# A nanobody against GlcG

The target is the GlcG protein from Gammaproteobacteria.

Target sequence: MSELTLEQANKLISKTLQTAREKEMPPIAVAVLDTGAHLKAFQREDGVSFMRVHIAQAKAWGALGMATDSSAIADRYAQDDLQRGFVNALNAMTGGQLIPLPGGVLVRNSDGLVIGAVGAAGGLSNEDEECVFAAIESLGLHR

Starting nanobody, numbered sequentially along the chain: QVQLQESGGGLVQPGGSLRLSCAASGTTLSIYGAGWYRQAPGKERELVASIDFDGYIYYAESVEGRFTISRDNVKNTLYLQMNSLKPEDTAMYYCRDGLYGSWGQGTQVTVSS

A model of the two together, with the target as the first chain:
Amino acid sequence: MSELTLEQANKLISKTLQTAREKEMPPIAVAVLDTGAHLKAFQREDGVSFMRVHIAQAKAWGALGMATDSSAIADRYAQDDLQRGFVNALNAMTGGQLIPLPGGVLVRNSDGLVIGAVGAAGGLSNEDEECVFAAIESLGLHR
Amino acid sequence: QVQLQESGGGLVQPGGSLRLSCAASGTTLSIYGAGWYRQAPGKERELVASIDFDGYIYYAESVEGRFTISRDNVKNTLYLQMNSLKPEDTAMYYCRDGLYGSWGQGTQVTVSS
């Protein structure tokens, strides 16, 4: 399987949201992108700001575009001025499509092939990411 | 490395007030956000309040209207003003950063008559 199905995407969202409620986090938005970085599915909880709609998608978009979870992009951005300048240039080139924060996670099949990405935003970014990890694991998919 | 130092806890009577502080280094609270969590004996840590890069604030239902989160971006310090304290607010209070999820050592708040 080389792509997430809509059913898998909706289950990833449901499990991400369920985990966020169990952790009593602020309301979050969750986006699932396909390997072409096109939106496959999206949901947001009541009360989440419109900024989080964009941030959730950008976390997943950046993960696909840089072939790594967005937490690694955040680490890169925090490293030094050269890395910040490069990430800023990539963001400008792509028209503001990525954000260097945890919470965007590549989804892989059992062969290690990337089949999509999930992004979550609304809580603290590290907790957004933990919710996505739990969802991927619960479906027997891989990070 | 992120370092978070909580202070301002103590013993207070029901109805009293306390102000907690969390001085941060190795992270930037105005960019990555941060939150206050608490852990009562025998319970899991729970979110009390958080504030994000855009000033968006979230409160747990149990503290809404009584607690106020704020931050000083120049001092890189997070605050929690706790008013109308109740015995059920008794807990160790922790600061957590939004980038790496680091925890401080905590400050004890005890509300008893």

All structures and outcomes described here are computed predictions, not measurements.

## The aromatic residues of CDR1 and CDR2

The first variant puts glycine in place of the binder's Ser30 and tryptophan in place of Tyr56. Ser30 has no consistent contact with the target, and Tyr56 only grazes the target's Pro27, Gly47 and Arg52. The pair is expected to enhance affinity, and this variant becomes the baseline for comparison. Gly30 makes no steady contact either, but Trp56 rests against the target's Pro27, Val48, Ser49, Arg52 and Gly122. The larger ring probably covers surface that tyrosine hardly reaches, although its effect is not separated from that of Gly30.

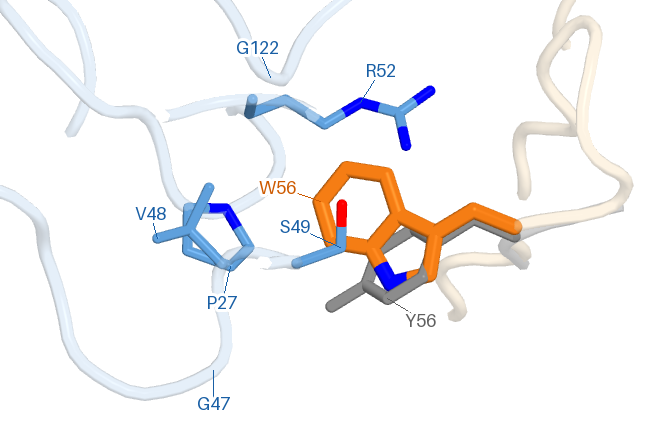
Tryptophan (orange) in place of the binder's Tyr56 (gray), with target residues in blue, including Pro27, Val48, Ser49 and Arg52. In every panel, a dashed line is a polar contact in that particular model; the discussion ignores those that don't recur across predictions.

Next comes phenylalanine in place of the binder's Tyr32, which lies against the target's Leu101. The variant ranks higher, and Phe32 joins the baseline. The ring now meets the target's Ala78 as well as Leu101. Nearby, the binder's Leu99 gains contact with target Ala74, while its Gly98 loses a backbone hydrogen bond to target Ser125. Without the hydroxyl, the ring plausibly settles more easily among these nonpolar side chains.

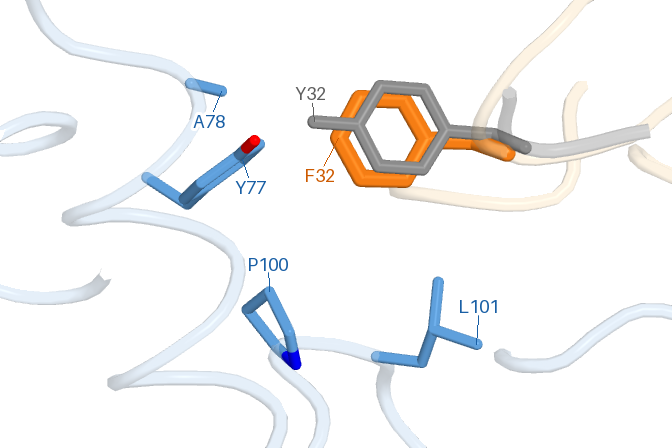
Phenylalanine in place of Tyr32, beside the target's Tyr77, Ala78, Pro100 and Leu101.

Another variant has tyrosine in place of both Phe32 and Trp56, and arginine in place of Gly101. The two rings hold the contacts just described, while Gly101 brushes the target's Asn126. Predicted affinity falls sharply, and the baseline stands. Tyr32 packs only against target Leu101, and Tyr56 scarcely reaches target Arg52. Arg101 forms a hydrogen bond to the target's Ser71 and a salt bridge to its Glu129, but the binder's Arg96 loses its packing. The new polar contacts apparently cannot make up for the surface given away.

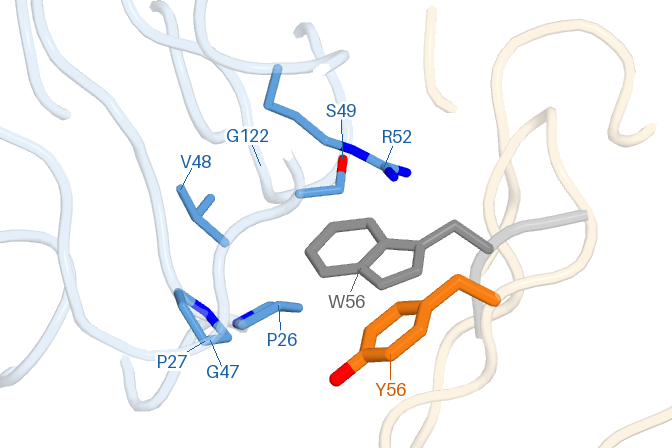
Tyrosine in place of Trp56, near the target's Pro27, Val48, Ser49 and Arg52.

## CDR3 and the target's proline pair

Glycine in place of the binder's Leu99 removes a side chain that sits against the target's Ala74 and Pro102. This variant ranks far lower and is dropped. It has no reliably predicted position on the target, so its contacts cannot be read. Lost nonpolar contact and a more flexible CDR3 are both possible causes.

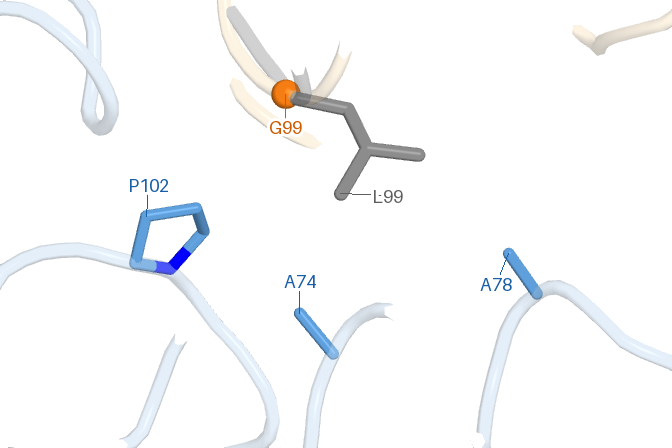
Glycine in place of Leu99, overlaid on the baseline pose with the target's Ala74, Ala78 and Pro102.

The binder's Tyr58 lies across the target's Pro26 and Pro27, and the next variant has lysine in its place. The change is expected to reduce affinity greatly, so tyrosine stays. The modelled complex becomes uncertain. Proline rings pack well against aromatic faces, and a flexible, charged chain is probably a poor substitute.

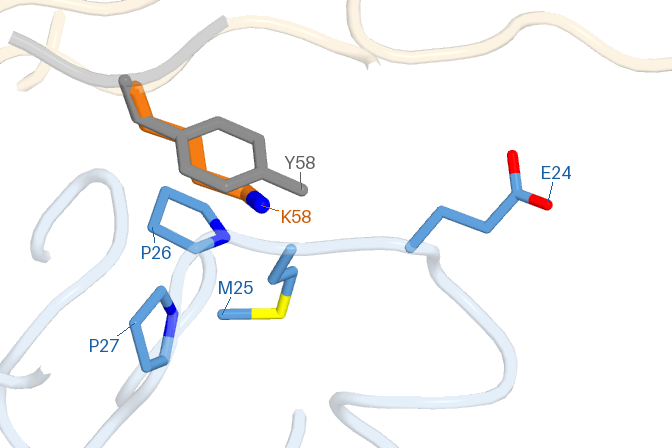
Lysine in place of Tyr58, overlaid on the baseline pose beside target residues Glu24 to Pro27.

Histidine in place of Arg96 comes together with glutamate in place of Gly101. Arg96 packs against the target's Leu124 and Glu127 and forms salt bridges with Glu127 and Glu130, while Gly101 lightly touches target Asn126. The result ranks far below the baseline, with no dependable binding geometry. Removing a positive charge and adding a negative one likely suits this acidic patch poorly, though neither change is tested alone.

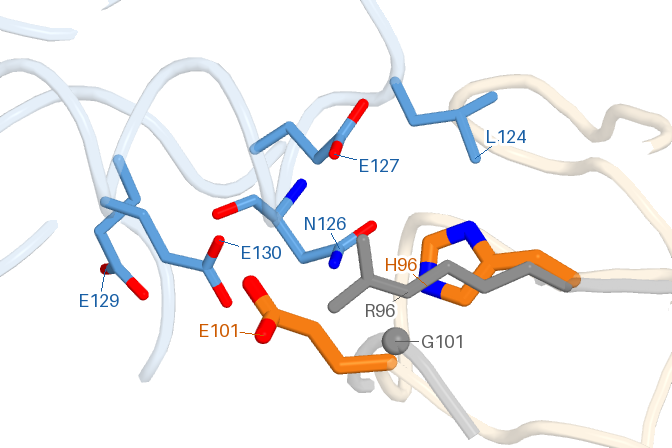
Histidine in place of Arg96 and glutamate in place of Gly101, overlaid on the baseline pose near the target's Glu127, Glu129 and Glu130.

The following variant carries leucine in place of Gly35, leucine in place of Phe53 and isoleucine in place of Leu99. On the target, Gly35 grazes Leu124, Phe53 contacts Met51 and Ile55, and Leu99 contacts Ala74 and Pro102. Expected affinity is much reduced, and none of the three is kept. The binder shifts: Leu35 meets target Pro26, Leu53 retains only target Met51, and Ile99 barely reaches target Leu124. The binder's Phe32 also leaves both its packing partners. Added bulk at position 35 may displace the binder, but either of the other changes could contribute.

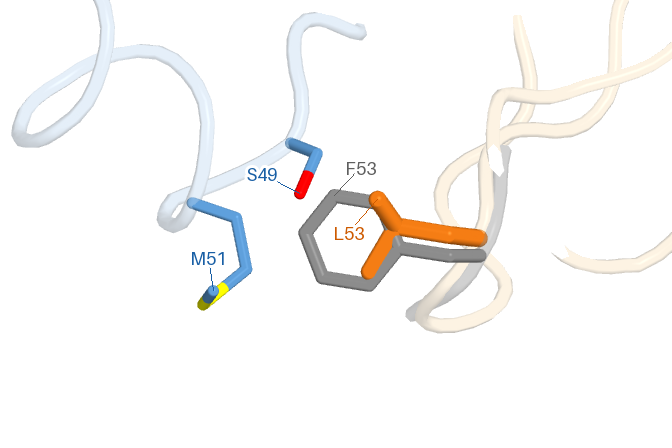
Leucine in place of Phe53, with the baseline binder overlaid on the new pose near the target's Ser49 and Met51.

Valine in place of Ile31, serine in place of Asp54 and leucine in place of Tyr58 are tried together. Ile31 skims the target's Leu101, Asp54 forms a salt bridge with its Arg52, and Tyr58 covers its proline pair. The variant ranks far lower and cannot be placed with confidence. Giving up both a charge pair and an aromatic face is a plausible explanation, while the effect of Val31 is unknown.

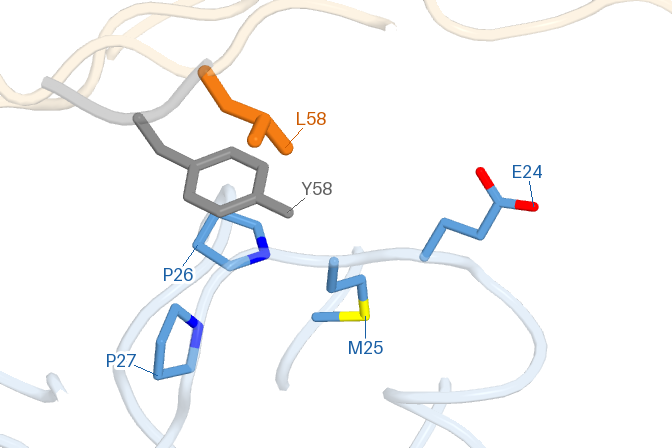
Leucine in place of Tyr58, beside the target's Glu24, Met25, Pro26 and Pro27.

## Around the target's Leu124 and neighbouring patches

One variant combines leucine in place of Phe32, aspartate in place of Gly35 and threonine in place of Gly98. Phe32 contacts the target's Ala78 and Leu101, and Gly35 lies at the edge of its Leu124. In the baseline, Gly98 shares a backbone hydrogen bond with target Asn126. A large loss of affinity is predicted, and no clear binding arrangement emerges. Side chains at the two glycine positions may crowd the interface or alter the backbone, and the missing ring may add to the cost.

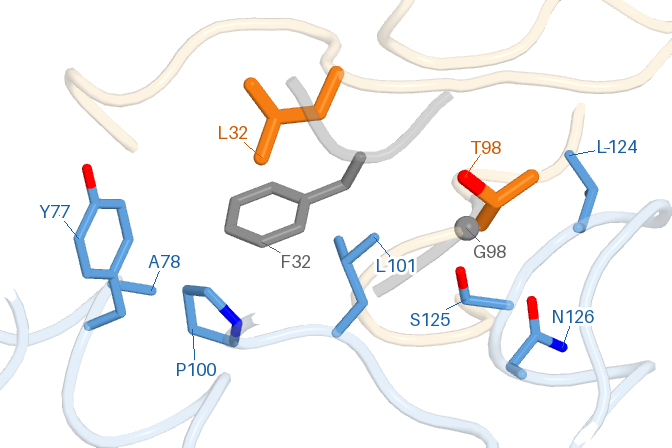
Leucine in place of Phe32 and threonine in place of Gly98, overlaid on the baseline pose with the target's Ala78, Leu101 and Asn126.

Serine in place of Gly35 is then joined by alanine in place of Asp54 and leucine in place of Tyr100. The original residues provide, respectively, a light touch on the target's Leu124, the salt bridge to its Arg52 and a hydrogen bond to its Asp75. The variant falls far down the ranking, and its contacts are too uncertain to describe. Neither alanine nor leucine can make the polar side-chain interaction it replaces, which may explain the drop.

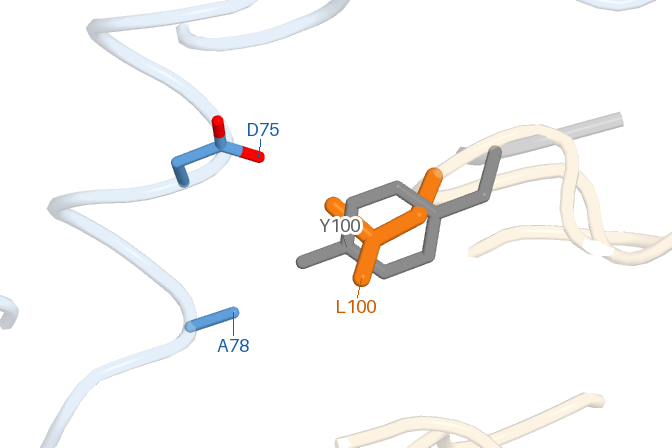
Leucine in place of Tyr100, near the target's Asp75 and Ala78.

The next set is arginine in place of Gly33, glutamate in place of Tyr58 and tryptophan in place of Tyr100. Gly33 just reaches the target's Leu124, Tyr58 rests on its prolines, and Tyr100 bonds to its Asp75. Together these changes are expected to reduce affinity severely. The prediction settles on no trustworthy pose. Arginine may be too large for the space at position 33, and glutamate removes a ring while adding negative charge near the target's Glu24.

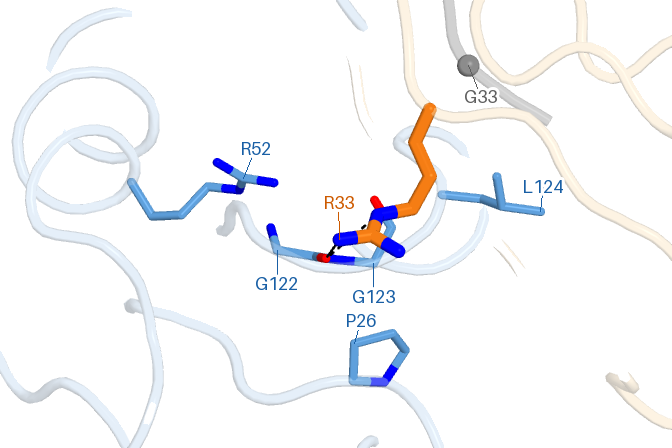
Arginine in place of Gly33, among the target's Pro26, Arg52, Gly122, Gly123 and Leu124.

Serine in place of both Asp54 and Arg96 accompanies aspartate in place of Gly98. Asp54 pairs with the target's Arg52, Arg96 with its Glu127 and Glu130, and Gly98 with the backbone of its Asn126. This variant also ranks far lower, leaving the baseline unchanged. Its placement is unresolved, but losing these salt bridges and adding a carboxylate near an acidic surface are both likely to be unfavorable.

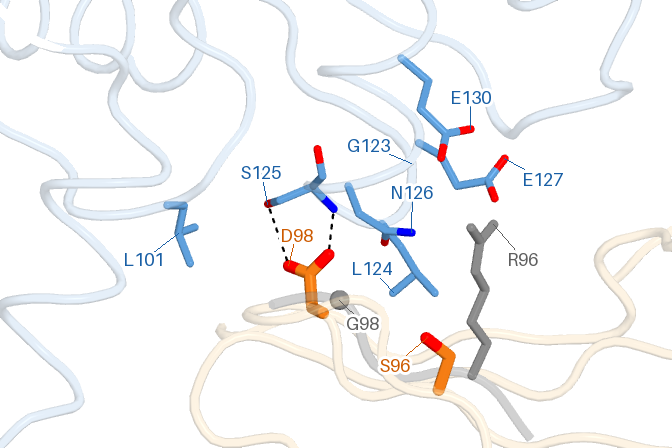
Aspartate in place of Gly98 and serine in place of Arg96, near the target's Leu124, Asn126, Glu127 and Glu130.

Asparagine in place of Tyr58, the ring on the target's Pro26 and Pro27, is made as a single change. Predicted affinity drops steeply. Asn58 still contacts Pro26 but no longer packs against Pro27, and the binder's Trp56 loses that proline too. Together with the lysine result, this suggests that the tyrosine ring both covers the prolines and helps seat the neighbouring tryptophan.

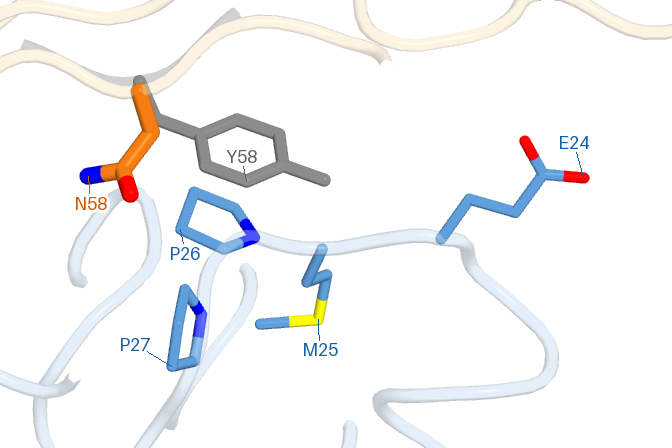
Asparagine in place of Tyr58, alongside target residues Glu24 to Pro27.

## CDR3 and CDR1 between the target's Asn126 and Ala74

Phenylalanine in place of Gly98 is paired with threonine in place of Gly101. Both glycines meet the target's Asn126, the first through a backbone hydrogen bond and the second only lightly. The pair ranks much lower than the baseline and yields no convincing complex. CDR3 may need the small size or backbone freedom of glycine at one or both positions.

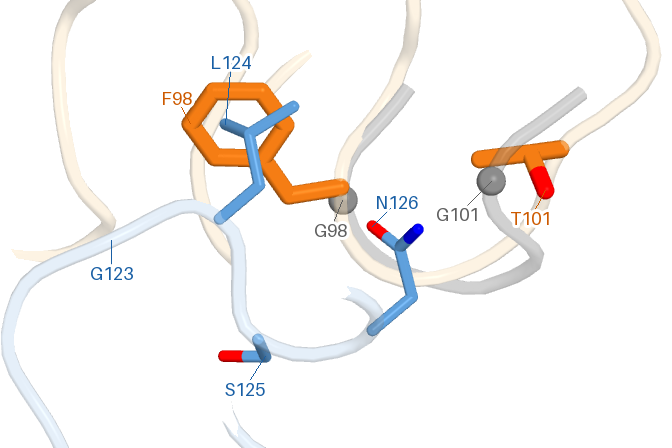
Phenylalanine in place of Gly98 and threonine in place of Gly101, overlaid on the baseline pose beside target residues Gly123 to Asn126.

Arginine in place of Tyr100 alters the binder's hydrogen-bond partner for the target's Asp75. The change is expected to reduce affinity, though less drastically than the preceding ones, and is not adopted. Arg100 forms a salt bridge with Asp75, but the binder's Gly98 loses its backbone bond to target Asn126, and its Leu99 leaves target Pro102. The new charge pair seems to come at the expense of the loop's overall fit.

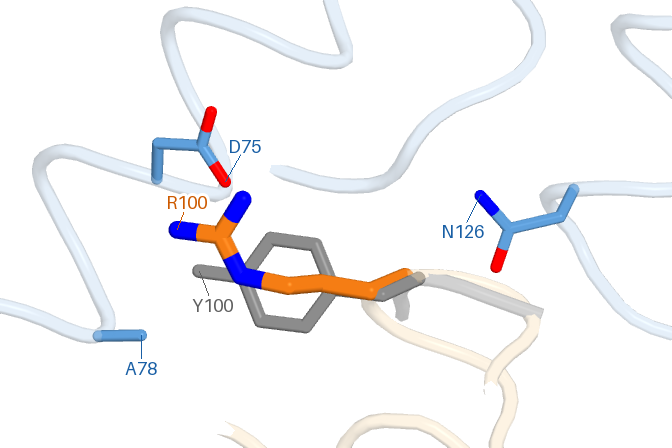
Arginine in place of Tyr100, with the target's Asp75, Ala78 and Asn126.

A further variant has lysine in place of Ala34 and asparagine in place of Gly98. Ala34 makes marginal contact with the target's Leu124, and Gly98 bonds to the backbone of its Asn126. The ranking is far lower, and the binding geometry is in doubt. Lysine may be hard to accommodate at position 34, and the result again fits a preference for glycine at 98 without isolating it.

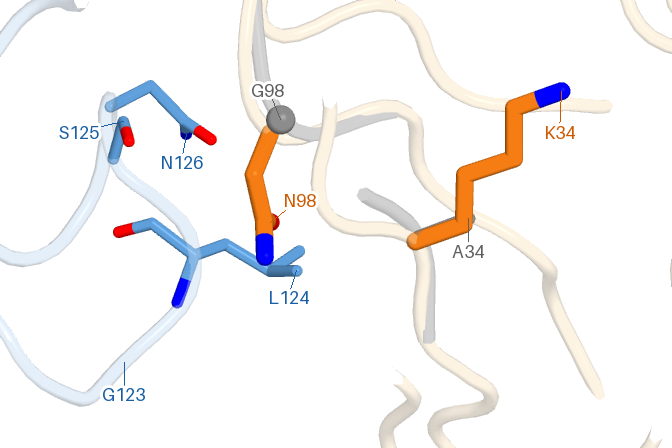
Asparagine in place of Gly98 and lysine in place of Ala34, overlaid on the baseline pose beside target residues Gly123 to Asn126.

Threonine in place of Ala34, tryptophan in place of Phe53 and tyrosine in place of Leu99 come as a group. On the target, Ala34 grazes Leu124, Phe53 lies against Met51 and Ile55, and Leu99 against Ala74 and Pro102. Affinity is expected to be much reduced, so the baseline holds. Thr34 and Trp53 keep their predecessors' contacts, while Tyr99 packs against the target's Ala74, Ala78 and Leu101 and adds hydrogen bonds to Ala74 and Asn126. Elsewhere in the binder, Phe32 loses target Ala78, Trp56 loses target Ser49, and Arg96 loses its salt bridge to target Glu130. Tyr99 may compete with Phe32 for the same surface, but the contacts do not clearly explain so large a fall.

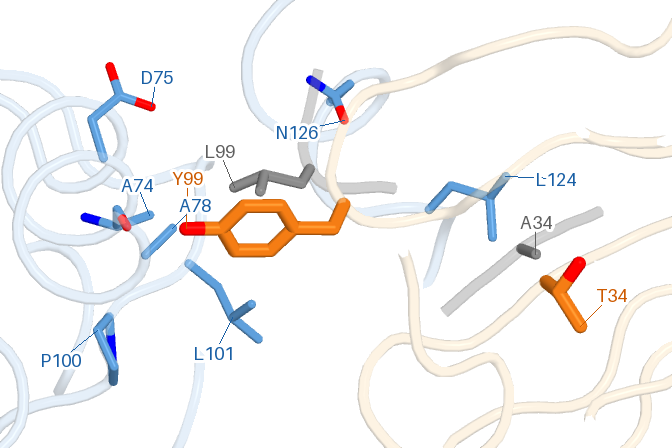
Tyrosine in place of Leu99 and threonine in place of Ala34, near the target's Ala74, Ala78, Leu101 and Leu124.

Isoleucine in place of Thr28 is combined with tryptophan in place of Ile31 and asparagine in place of Ser50. Thr28 has no stable target contact, Ile31 skims the target's Leu101, and Ser50 brushes its Pro26 and Leu124. The variant ranks higher and becomes the baseline. Trp31 lies against the target's Tyr77, Ile99, Pro100 and Leu101 and forms a hydrogen bond to the Pro100 backbone. Asn50 packs against target Leu124, and Ile28 just reaches target Arg84. The binder's Phe32 gains target Ala74, its Phe53 trades target Met51 for Ile99 and Leu101, and its Leu99 lets go of target Pro102. An indole offers a broad face and a hydrogen-bond donor, which plausibly suits this patch, but the gain belongs to the three changes together.

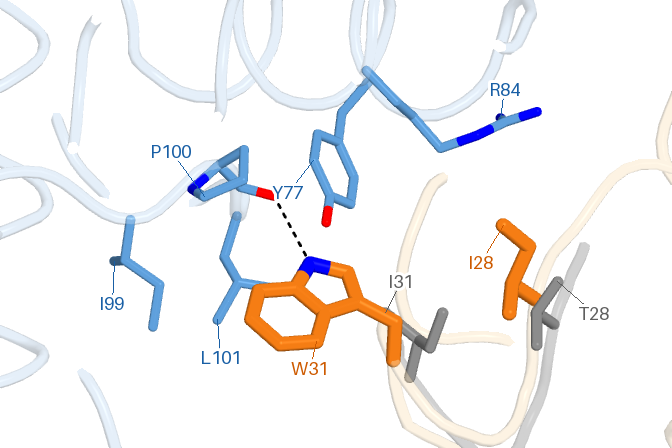
Tryptophan in place of Ile31 and isoleucine in place of Thr28, with the target's Tyr77, Arg84, Ile99, Pro100 and Leu101.

## The whole interface

The best design overall carries Ile28, Gly30, Trp31, Phe32, Asn50 and Trp56, and it ranks far above the starting nanobody.

Final sequence: QVQLQESGGGLVQPGGSLRLSCAASGTILGWFGAGWYRQAPGKERELVANIDFDGWIYYAESVEGRFTISRDNVKNTLYLQMNSLKPEDTAMYYCRDGLYGSWGQGTQVTVSS

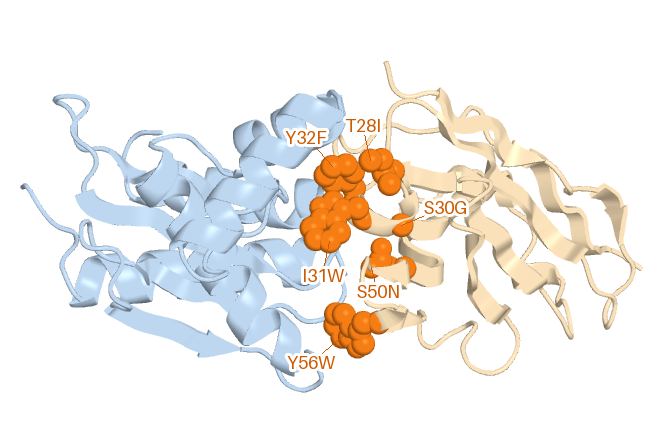
The final complex, with the target in pale blue, the binder in pale orange and the side chains that differ from the start as orange spheres.

The predictions favor a binder that lays aromatic rings on this target's largely nonpolar patches. Trp31, Phe32 and Phe53 gather around the target's Leu101, with phenylalanine preferred to tyrosine at position 32. The binder's Trp56 covers the target's Val48, Ser49 and Arg52, while Tyr58 rests on the proline pair. Leu99 supplies an aliphatic contact with target Ala74, and the framework's Leu47 one with target Pro26.

The favored designs also keep their polar partners. The binder's acidic Asp52 and Asp54 face the target's Arg52, its Arg96 and Tyr37 engage target Glu127, and its Tyr100 bonds to target Asp75. Small residues remain at binder positions 33 to 35, 98 and 101, although the evidence for these comes only from combined changes.

The predictions argue against replacing Tyr58 with a nonaromatic residue, stripping the side chain from Leu99, or adding a salt bridge that unsettles neighbouring contacts. More tentatively, they disfavor removing the existing charge pairs or crowding the target's stretch from Leu124 to Asn126. They favor extending the packing where the binder only grazes the target, as at positions 31 and 56, provided there is room and most of the surrounding contacts survive.